# A small helical binder on the surface of a VapC toxin

The surface covered by this binder was rich in charge, with a cluster of arginines, a ledge of tryptophan and leucine, and an acidic tail. It belonged to a VapC family toxin from a type II toxin-antitoxin system of Cryptosporangium phraense.

The target sequence was: MREVVVLDTNVASDLFVRRTLPRQVSEALRGASTAITFVTVGELTKWTDLRNWGSARRNQLEGWLSRHEHLEPDDAVAVTWGHLAAAAIRRGRKVSENDTWIAACCLVDGVPLATLNMKDFVGFARYHGLDLRGVEEAEELDQ

The starting binder, 75 residues in three helices, was: SIELNPEEYKKVRAKVVKRAKSIVAKAKAKKGKEARKIYSDEMRKVSSARNKYGMKDDLELLSLDDEIYDYLESQ

Structure prediction before any mutation:
Amino acid sequence: MREVVVLDTNVASDLFVRRTLPRQVSEALRGASTAITFVTVGELTKWTDLRNWGSARRNQLEGWLSRHEHLEPDDAVAVTWGHLAAAAIRRGRKVSENDTWIAACCLVDGVPLATLNMKDFVGFARYHGLDLRGVEEAEELDQ
Amino acid sequence: SIELNPEEYKKVRAKVVKRAKSIVAKAKAKKGKEARKIYSDEMRKVSSARNKYGMKDDLELLSLDDEIYDYLESQ
Repeated sequence: MREVVVLDTNVASDLFVRRTLPRQVSEALRGASTAITFVTVGELTKWTDLRNWGSARRNQLEGWLSRHEHLEPDDAVAVTWGHLAAAAIRRGRKVSENDTWIAACCLVDGVPLATLNMKDFVGFARYHGLDLRGVEEAEELDQ
Repeated sequence: SIELNPEEYKKVRAKVVKRAKSIVAKAKAKKGKEARKIYSDEMRKVSSARNKYGMKDDLELLSLDDEIYDYLESQ
């Protein structure tokens, strides 16, 4: 059986619009079945609305998204989210609520997360057992 | 993401927008695989900066990304 790996929102977006990924992420996905969370569906929908995409581009995205397994929220995910959010607060760490939802989905199903933003998820990996794969993509602003 | 005070945010945003505009101009000066490589390699780094500084929803930056994407699809 092929391993399931979840794409975070930025990995999914890059794969759809740029058609390539950094080597470390593409290697993490080699031979894997890919999945996305309900959070990524929502974030991409928000961006298509902000960009005023027409129906043709929206249909292309919808078709592309349908090729992945979709991780749905349920009570177990919500409970896990609450535990993760409270733990982050106690550590004095501000973590986005959407990233916490993504981590909760991955932890409930016991599947790894592929990301371009390792630092956003490192607390979930270090303290809660999230299997984190990917890279911290360099910024363009260092000039 | 990193929280910036309003003055820091304005300065960082100006740099991100300037770089994104430069990349769009650079890609539009090329065709085919060269233009697509500029989009995939250089604009991804701008996207990383947008994520880091809380600019993922910035309408101007989203529009600049679409401008280069639309150029590539028109070829």

All structures here, and all gains, losses and ties, were computed estimates rather than measurements. Each candidate carried one or two replacements in the binder and was compared with the baseline, the best design up to that point.

## The central arginines and the acidic tail

We began with S40Y/D65I. The binder's S40, on helix 2, only grazed the target's R18 and T20, while D65, on helix 3, formed salt bridges with target R18 and R51. With this pair in place, predicted binding was far weaker than for the starting design. No reliable pose emerged. Removing a negative charge between arginines was a plausible cause, though the bulky tyrosine could also have mattered.

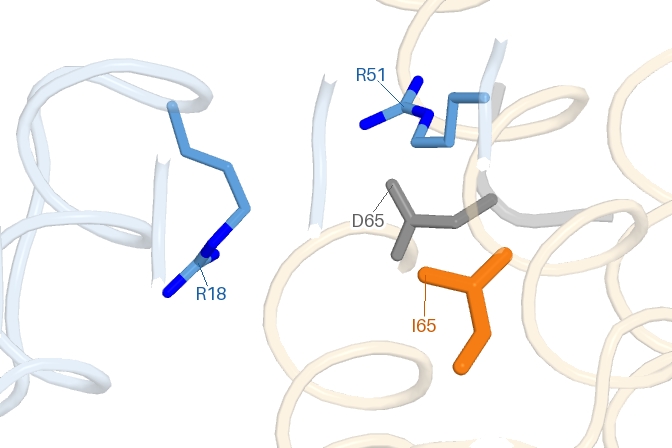
D65I beside target R18 and R51, with the old side chain gray, the new one orange and target residues blue. Each close-up shows one of several predicted models, with close polar atoms joined by dashes; the text goes by what most predictions agree on, which may be fewer bonds.

S40N/K52N changed the same serine along with a helix 2 lysine that had a salt bridge to E139 in the target's tail. What this did, basically, was boost predicted binding, and it became the baseline. N40 rested against target R18, and N52 hydrogen-bonded to target K119 and E139. An amide can both donate and accept hydrogen bonds, which may have suited those oppositely charged neighbours, but neither replacement was tested alone.

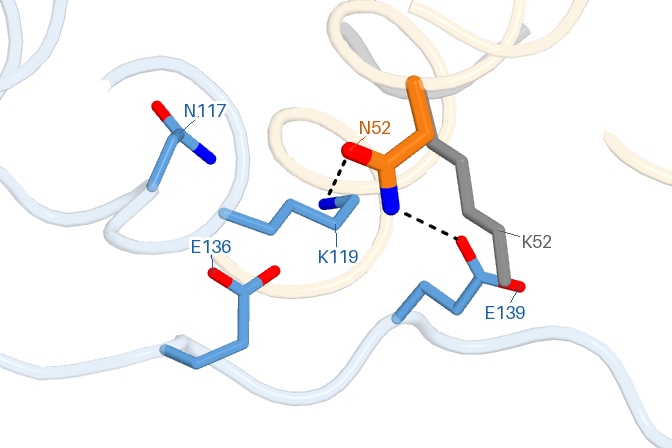
K52N with target N117, K119, E136 and E139.

K45Q replaced a helix 2 lysine that lay along target A138, E139 and E140, bonding backbone to backbone with E140. If glutamine went in, the prediction said, binding would stay about the same, so the baseline stood. Q45 still touched E140. Binder R19 lost its salt bridge to target E140 while binder K15 gained one to target D142, suggesting that the tail could trade partners.

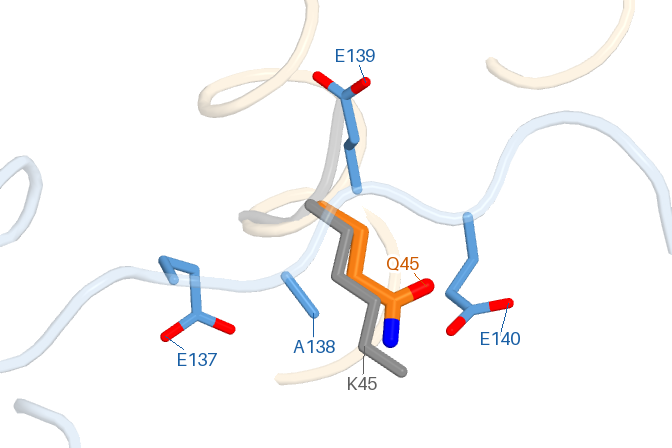
K45Q alongside target E137, A138, E139 and E140.

## The binder's first loop and the leucine ledge

E3Q neutralized a glutamate in the binder's first loop that paired with target K94. Computed binding with E3Q worsened sharply. Glutamine found no lasting contact, and since it is nearly the same size as glutamate, the charge was probably what counted.

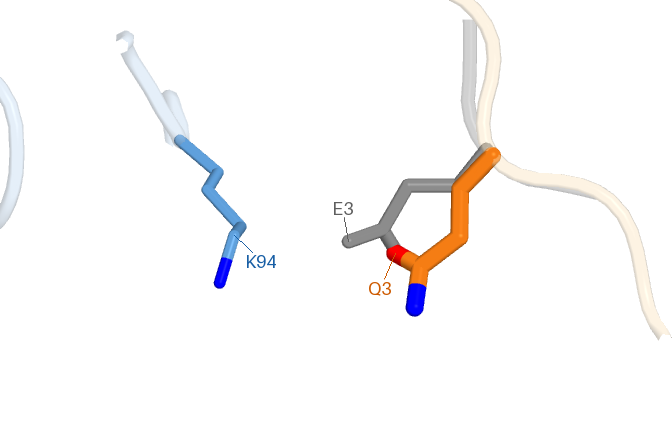
E3Q and target K94.

In E7K/L59T, the helix 1 glutamate had no stable target partner, and the helix 3 leucine leaned on target L50. Relative to the baseline, predicted affinity increased, and both replacements were carried forward. T59 still leaned on L50, and K7 also lacked a stable partner. The contacts offered no clear explanation for the gain.

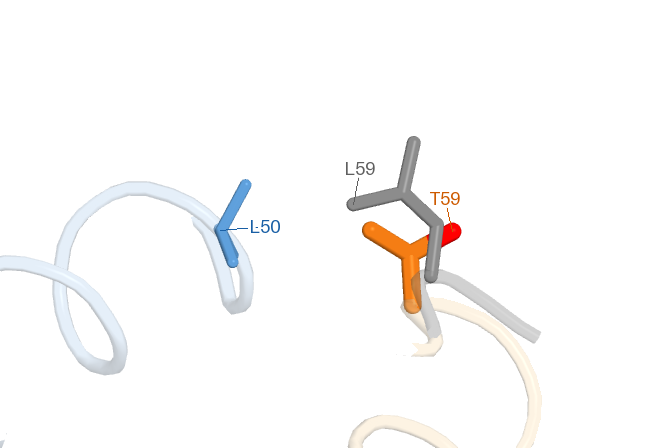
L59T against target L50.

## Around the arginine cluster

Y39W/D65N altered the aspartate bridging target R18 and R51, and a helix 2 tyrosine that lay against target V17 and R18. With these in place, modelled binding was far weaker. W39 touched V17 and R19 instead, N65 had no steady partner, and the binder's M43 and S47 lost hold of R18. The network around that arginine seemed to have unravelled, through either replacement or both.

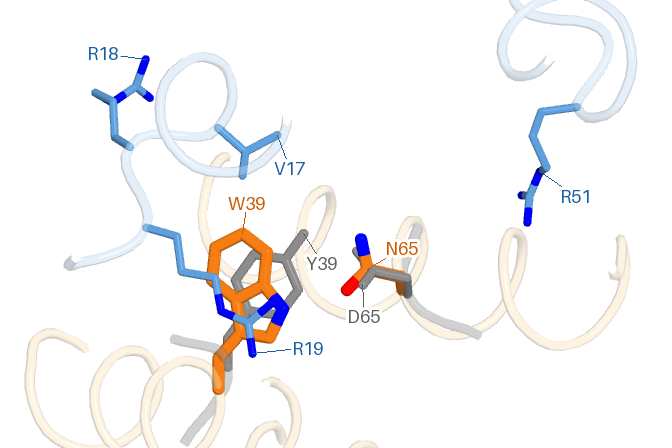
Y39W/D65N with target V17, R18, R19 and R51.

L62V/D66E lay on helix 3. L62 had touched target L50 and R51, while D66 had salt bridges to target R51 and R57 and a hydrogen bond to W53. What the pair did was greatly reduce predicted binding. The complex could not be placed with confidence, so any misfit from the shorter valine or longer glutamate remained conjecture.

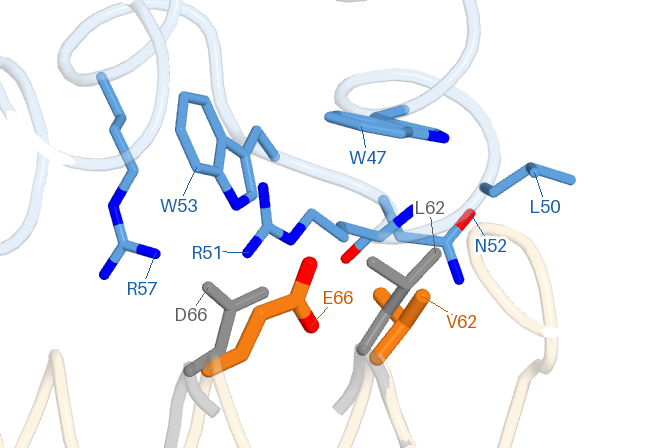
L62V/D66E laid onto the baseline's pose, with target W47, L50, R51, N52, W53 and R57.

E73V replaced a glutamate near the end of helix 3 that paired with target R19. If valine was introduced there, binding was expected to weaken severely. V73 made no lasting contact, and the binder's S48 and N52 lost hydrogen bonds to the target's tail. The missing salt bridge may have helped seat the whole binder.

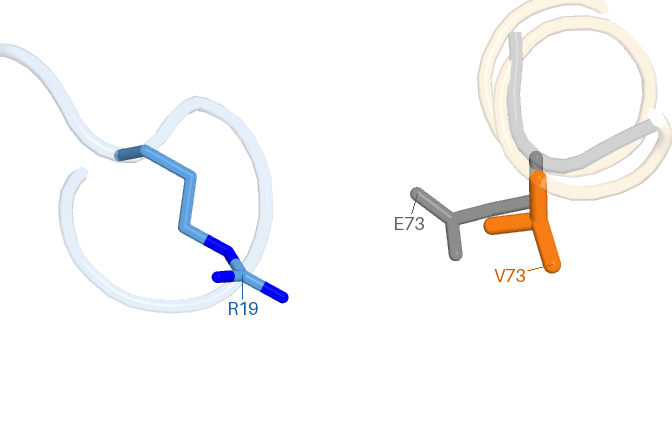
E73V and target R19.

S1E/R36D changed the first residue, which brushed target K119 and D120, and a helix 2 arginine close to the like charge of target R19. Predicted binding held, and the baseline stayed. E1 only brushed D120, D36 found no steady partner, and binder Y39 and N40 shifted from target R18 to R19. Relieving an apparent repulsion seemed merely to rearrange contacts.

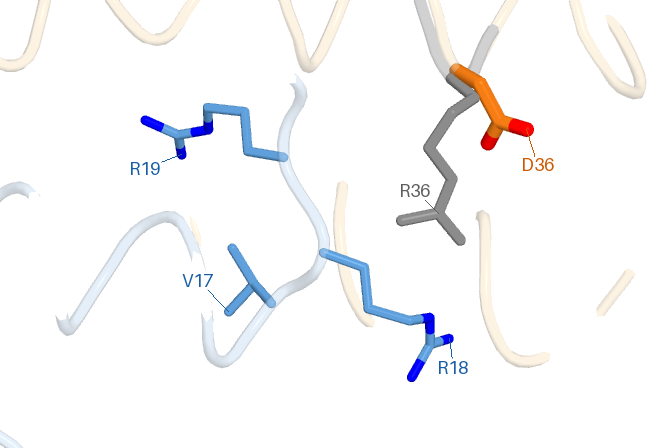
R36D near target V17, R18 and R19.

N40L/R44Q sat on helix 2. N40 had touched target R18 and hydrogen-bonded to T20, while R44 had a salt bridge to target D14, bonded to the T20 backbone and lay against P22, L116 and E137. Computed affinity fell far below the baseline's. L40 touched R18 and T20 without the hydrogen bond, and Q44 had only a hydrogen bond to D14. Lost polar contacts at either position could have been responsible.

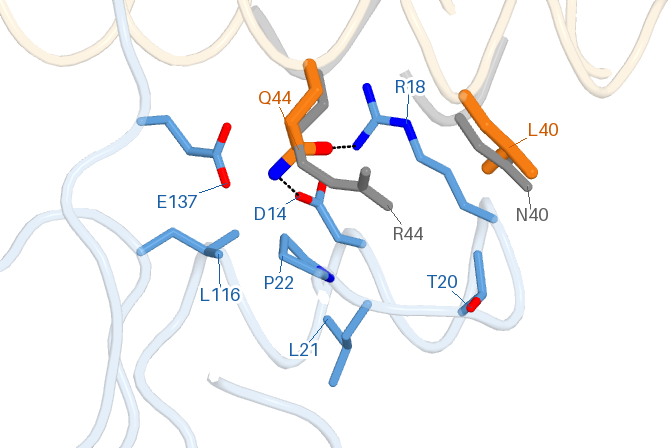
N40L/R44Q among target D14, R18, T20, L21, P22, L116 and E137.

## The binder's loops and helix 3

K56R lay in the loop between helices 2 and 3, where the lysine rested on target W47 and made a backbone hydrogen bond to it. With arginine in place, predicted binding was stronger, and this candidate became the baseline. R56 kept those contacts, hydrogen-bonded to target N10, and restored a salt bridge to target E43 seen in the starting design. Its broad guanidinium group probably spanned these partners better than lysine's single amine could.

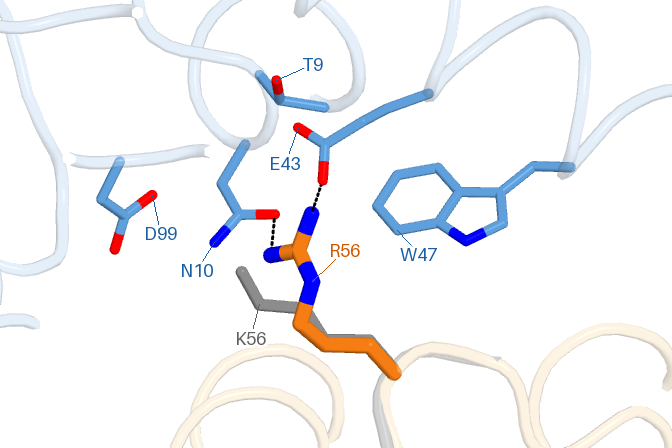
K56R with target T9, N10, E43, W47 and D99.

E3R/D65N reversed the charge paired with target K94 and neutralized the one between target R18 and R51. What this did was cut predicted binding drastically. R3 had no stable contact, and N65 scarcely reached R51. Both losses likely hurt, in keeping with earlier candidates at these positions.

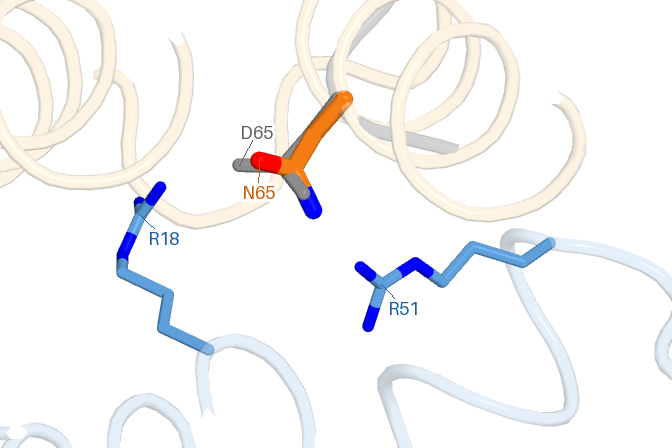
D65N beside target R18 and R51.

D65K changed only the aspartate that bridged target R18 and R51. If lysine took its place, binding was predicted to weaken greatly. K65 sat near the positive R51, and binder Y39 and S47 lost their hydrogen bonds to R18. Attraction had apparently given way to repulsion, and here position 65 alone accounted for the drop.

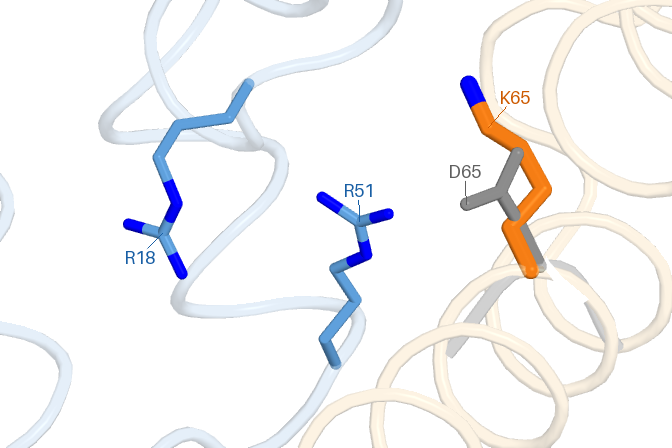
D65K beside target R18 and R51.

E3R/D57E again changed the partner of target K94, together with a loop aspartate that paired with target K46, touched L50 and hydrogen-bonded to W47. Modelled binding worsened steeply. R3 lost K94, while E57 kept K46 and L50, but neither it nor binder R56 still hydrogen-bonded to W47. Given E3Q, position 3 might have explained the fall, leaving the cost of D57E uncertain.

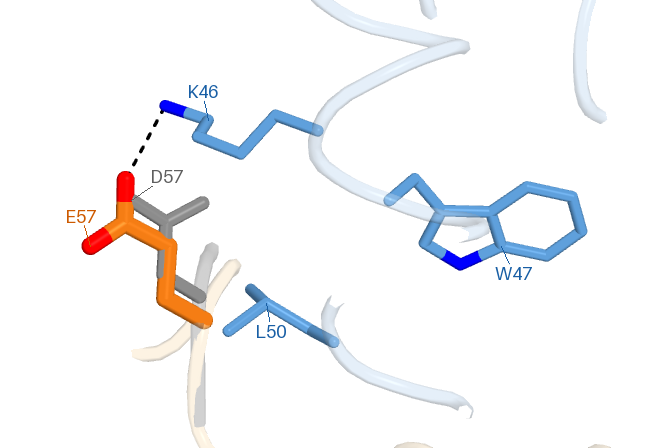
D57E with target K46, W47 and L50.

## The contact faces of helices 2 and 3

N40Q lengthened the asparagine that hydrogen-bonded to target T20 and the R18 backbone. Predicted affinity was maintained, and the baseline kept N40. Q40 preserved the backbone bond and touched T20 without bonding to it, so there appeared to be room for either amide.

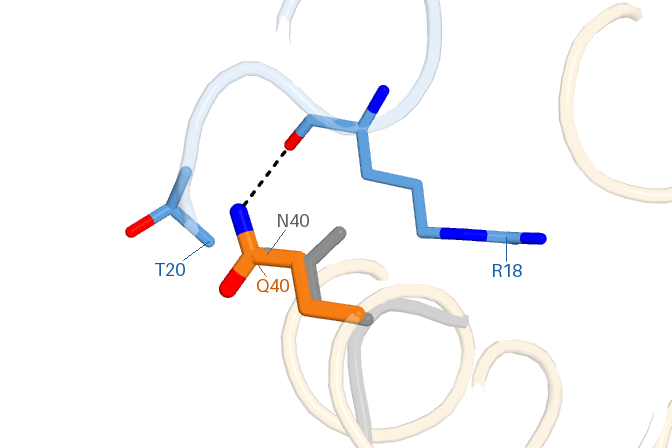
N40Q with target R18 and T20.

S48K/D65E replaced a helix 2 serine resting on target E137 and the aspartate between target R18 and R51. With both in place, computed binding was weaker. K48 gained a salt bridge to target E136 and hydrogen bonds to N117 and the L116 backbone, but E65 paired only with R51. Losing R18 may have outweighed the gains, although the lysine could itself have disturbed the fit.

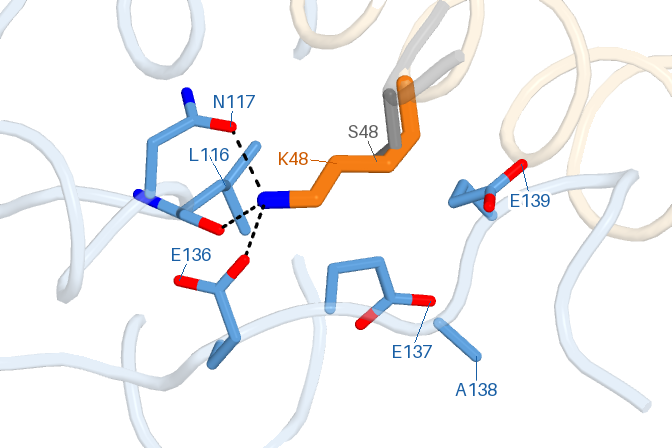
S48K among target L116, N117, E136, E137, A138 and E139.

R44E reversed the charge of the binder arginine that held target D14 and the T20 backbone. What it did, basically, was reduce predicted binding. E44 lost those bonds and sat near the negative target E137, a likely mismatch. The drop was milder than with N40L/R44Q, hinting that the leucine had contributed there.

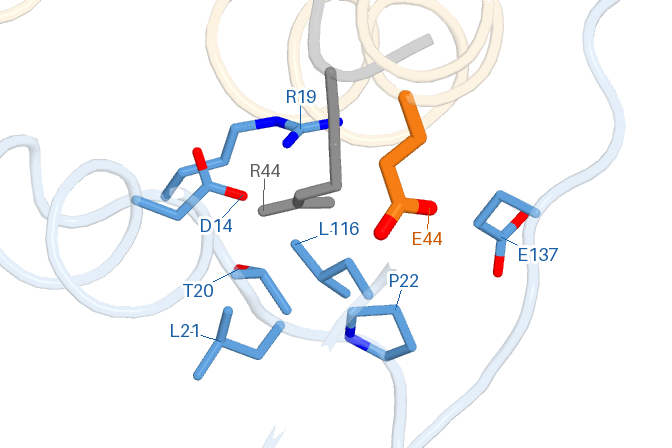
R44E among target D14, R19, T20, L21, P22, L116 and E137.

S47K/L62V changed a helix 2 serine that hydrogen-bonded to target R18, and the leucine against target L50 and R51. If both were introduced, binding was expected to weaken greatly. There was no trustworthy pose to inspect. Lysine beside R18 might have been repelled, but L62V had also appeared in an earlier candidate without a reliable pose, so both remained suspects.

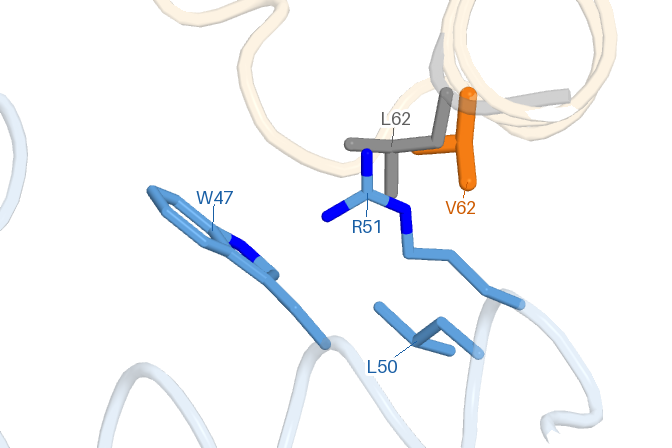
L62V laid onto the baseline's pose, with target W47, L50 and R51.

D66E, now alone, lengthened the aspartate that engaged target R51, W53 and R57. Predicted binding worsened sharply. E66 kept all those partners, yet binder N51 and R56 lost hydrogen bonds to target N10, and binder Y53 no longer lay against target E139. The local contacts did not explain the drop, though the extra methylene may have nudged the binder out of register elsewhere.

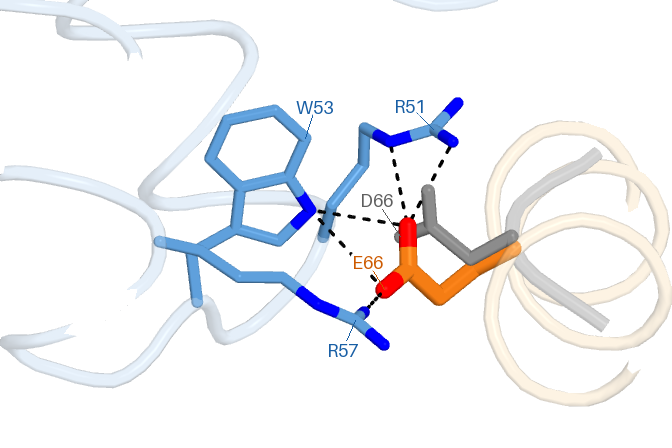
D66E with target R51, W53 and R57.

## The whole interface

The best design was the baseline established by K56R. It carried E7K/S40N/K52N/K56R/L59T, had a confidently modelled interface, and was predicted to bind far better than the start.

Its sequence was: SIELNPKEYKKVRAKVVKRAKSIVAKAKAKKGKEARKIYNDEMRKVSSARNNYGMRDDTELLSLDDEIYDYLESQ

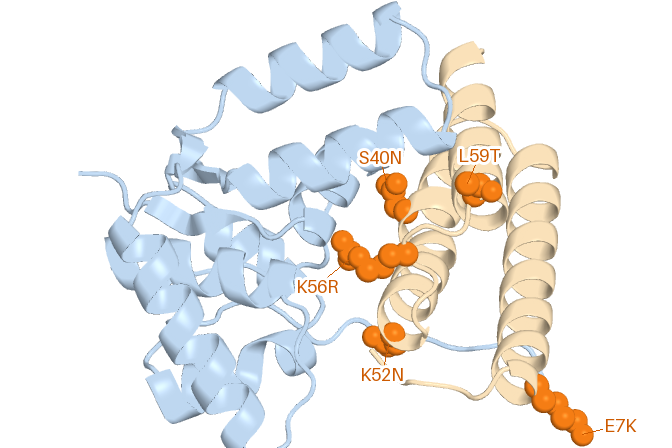
The final complex, with the target pale blue, the binder pale orange and the side chains that differed from the start as orange spheres.

So what did this target want? The predictions favored acids facing its basic residues: binder D65 between target R18 and R51, D66 against R51 and R57, and E3 against K94. They also favored keeping E73, although its salt bridge to target R19 was absent from the final model. Length mattered as well as charge, with aspartate strongly preferred to glutamate at 66, and possibly preferred at 57 and 65.

The predictions also favored arginine at binder positions 44 and 56, facing target D14 and E43, and either amide at 40. Asparagine at 52, threonine at 59 and lysine at 7 arrived in favorable pairs, so their separate worth was unknown. Binder Y39, S47 and L62 looked worth keeping around target R18, L50 and R51, again on paired evidence, while positions 1, 36 and 45 tolerated the replacements tried. What the predictions discouraged was neutralizing or reversing the key charges, or assuming that a similar side chain of a different length would fit equally well.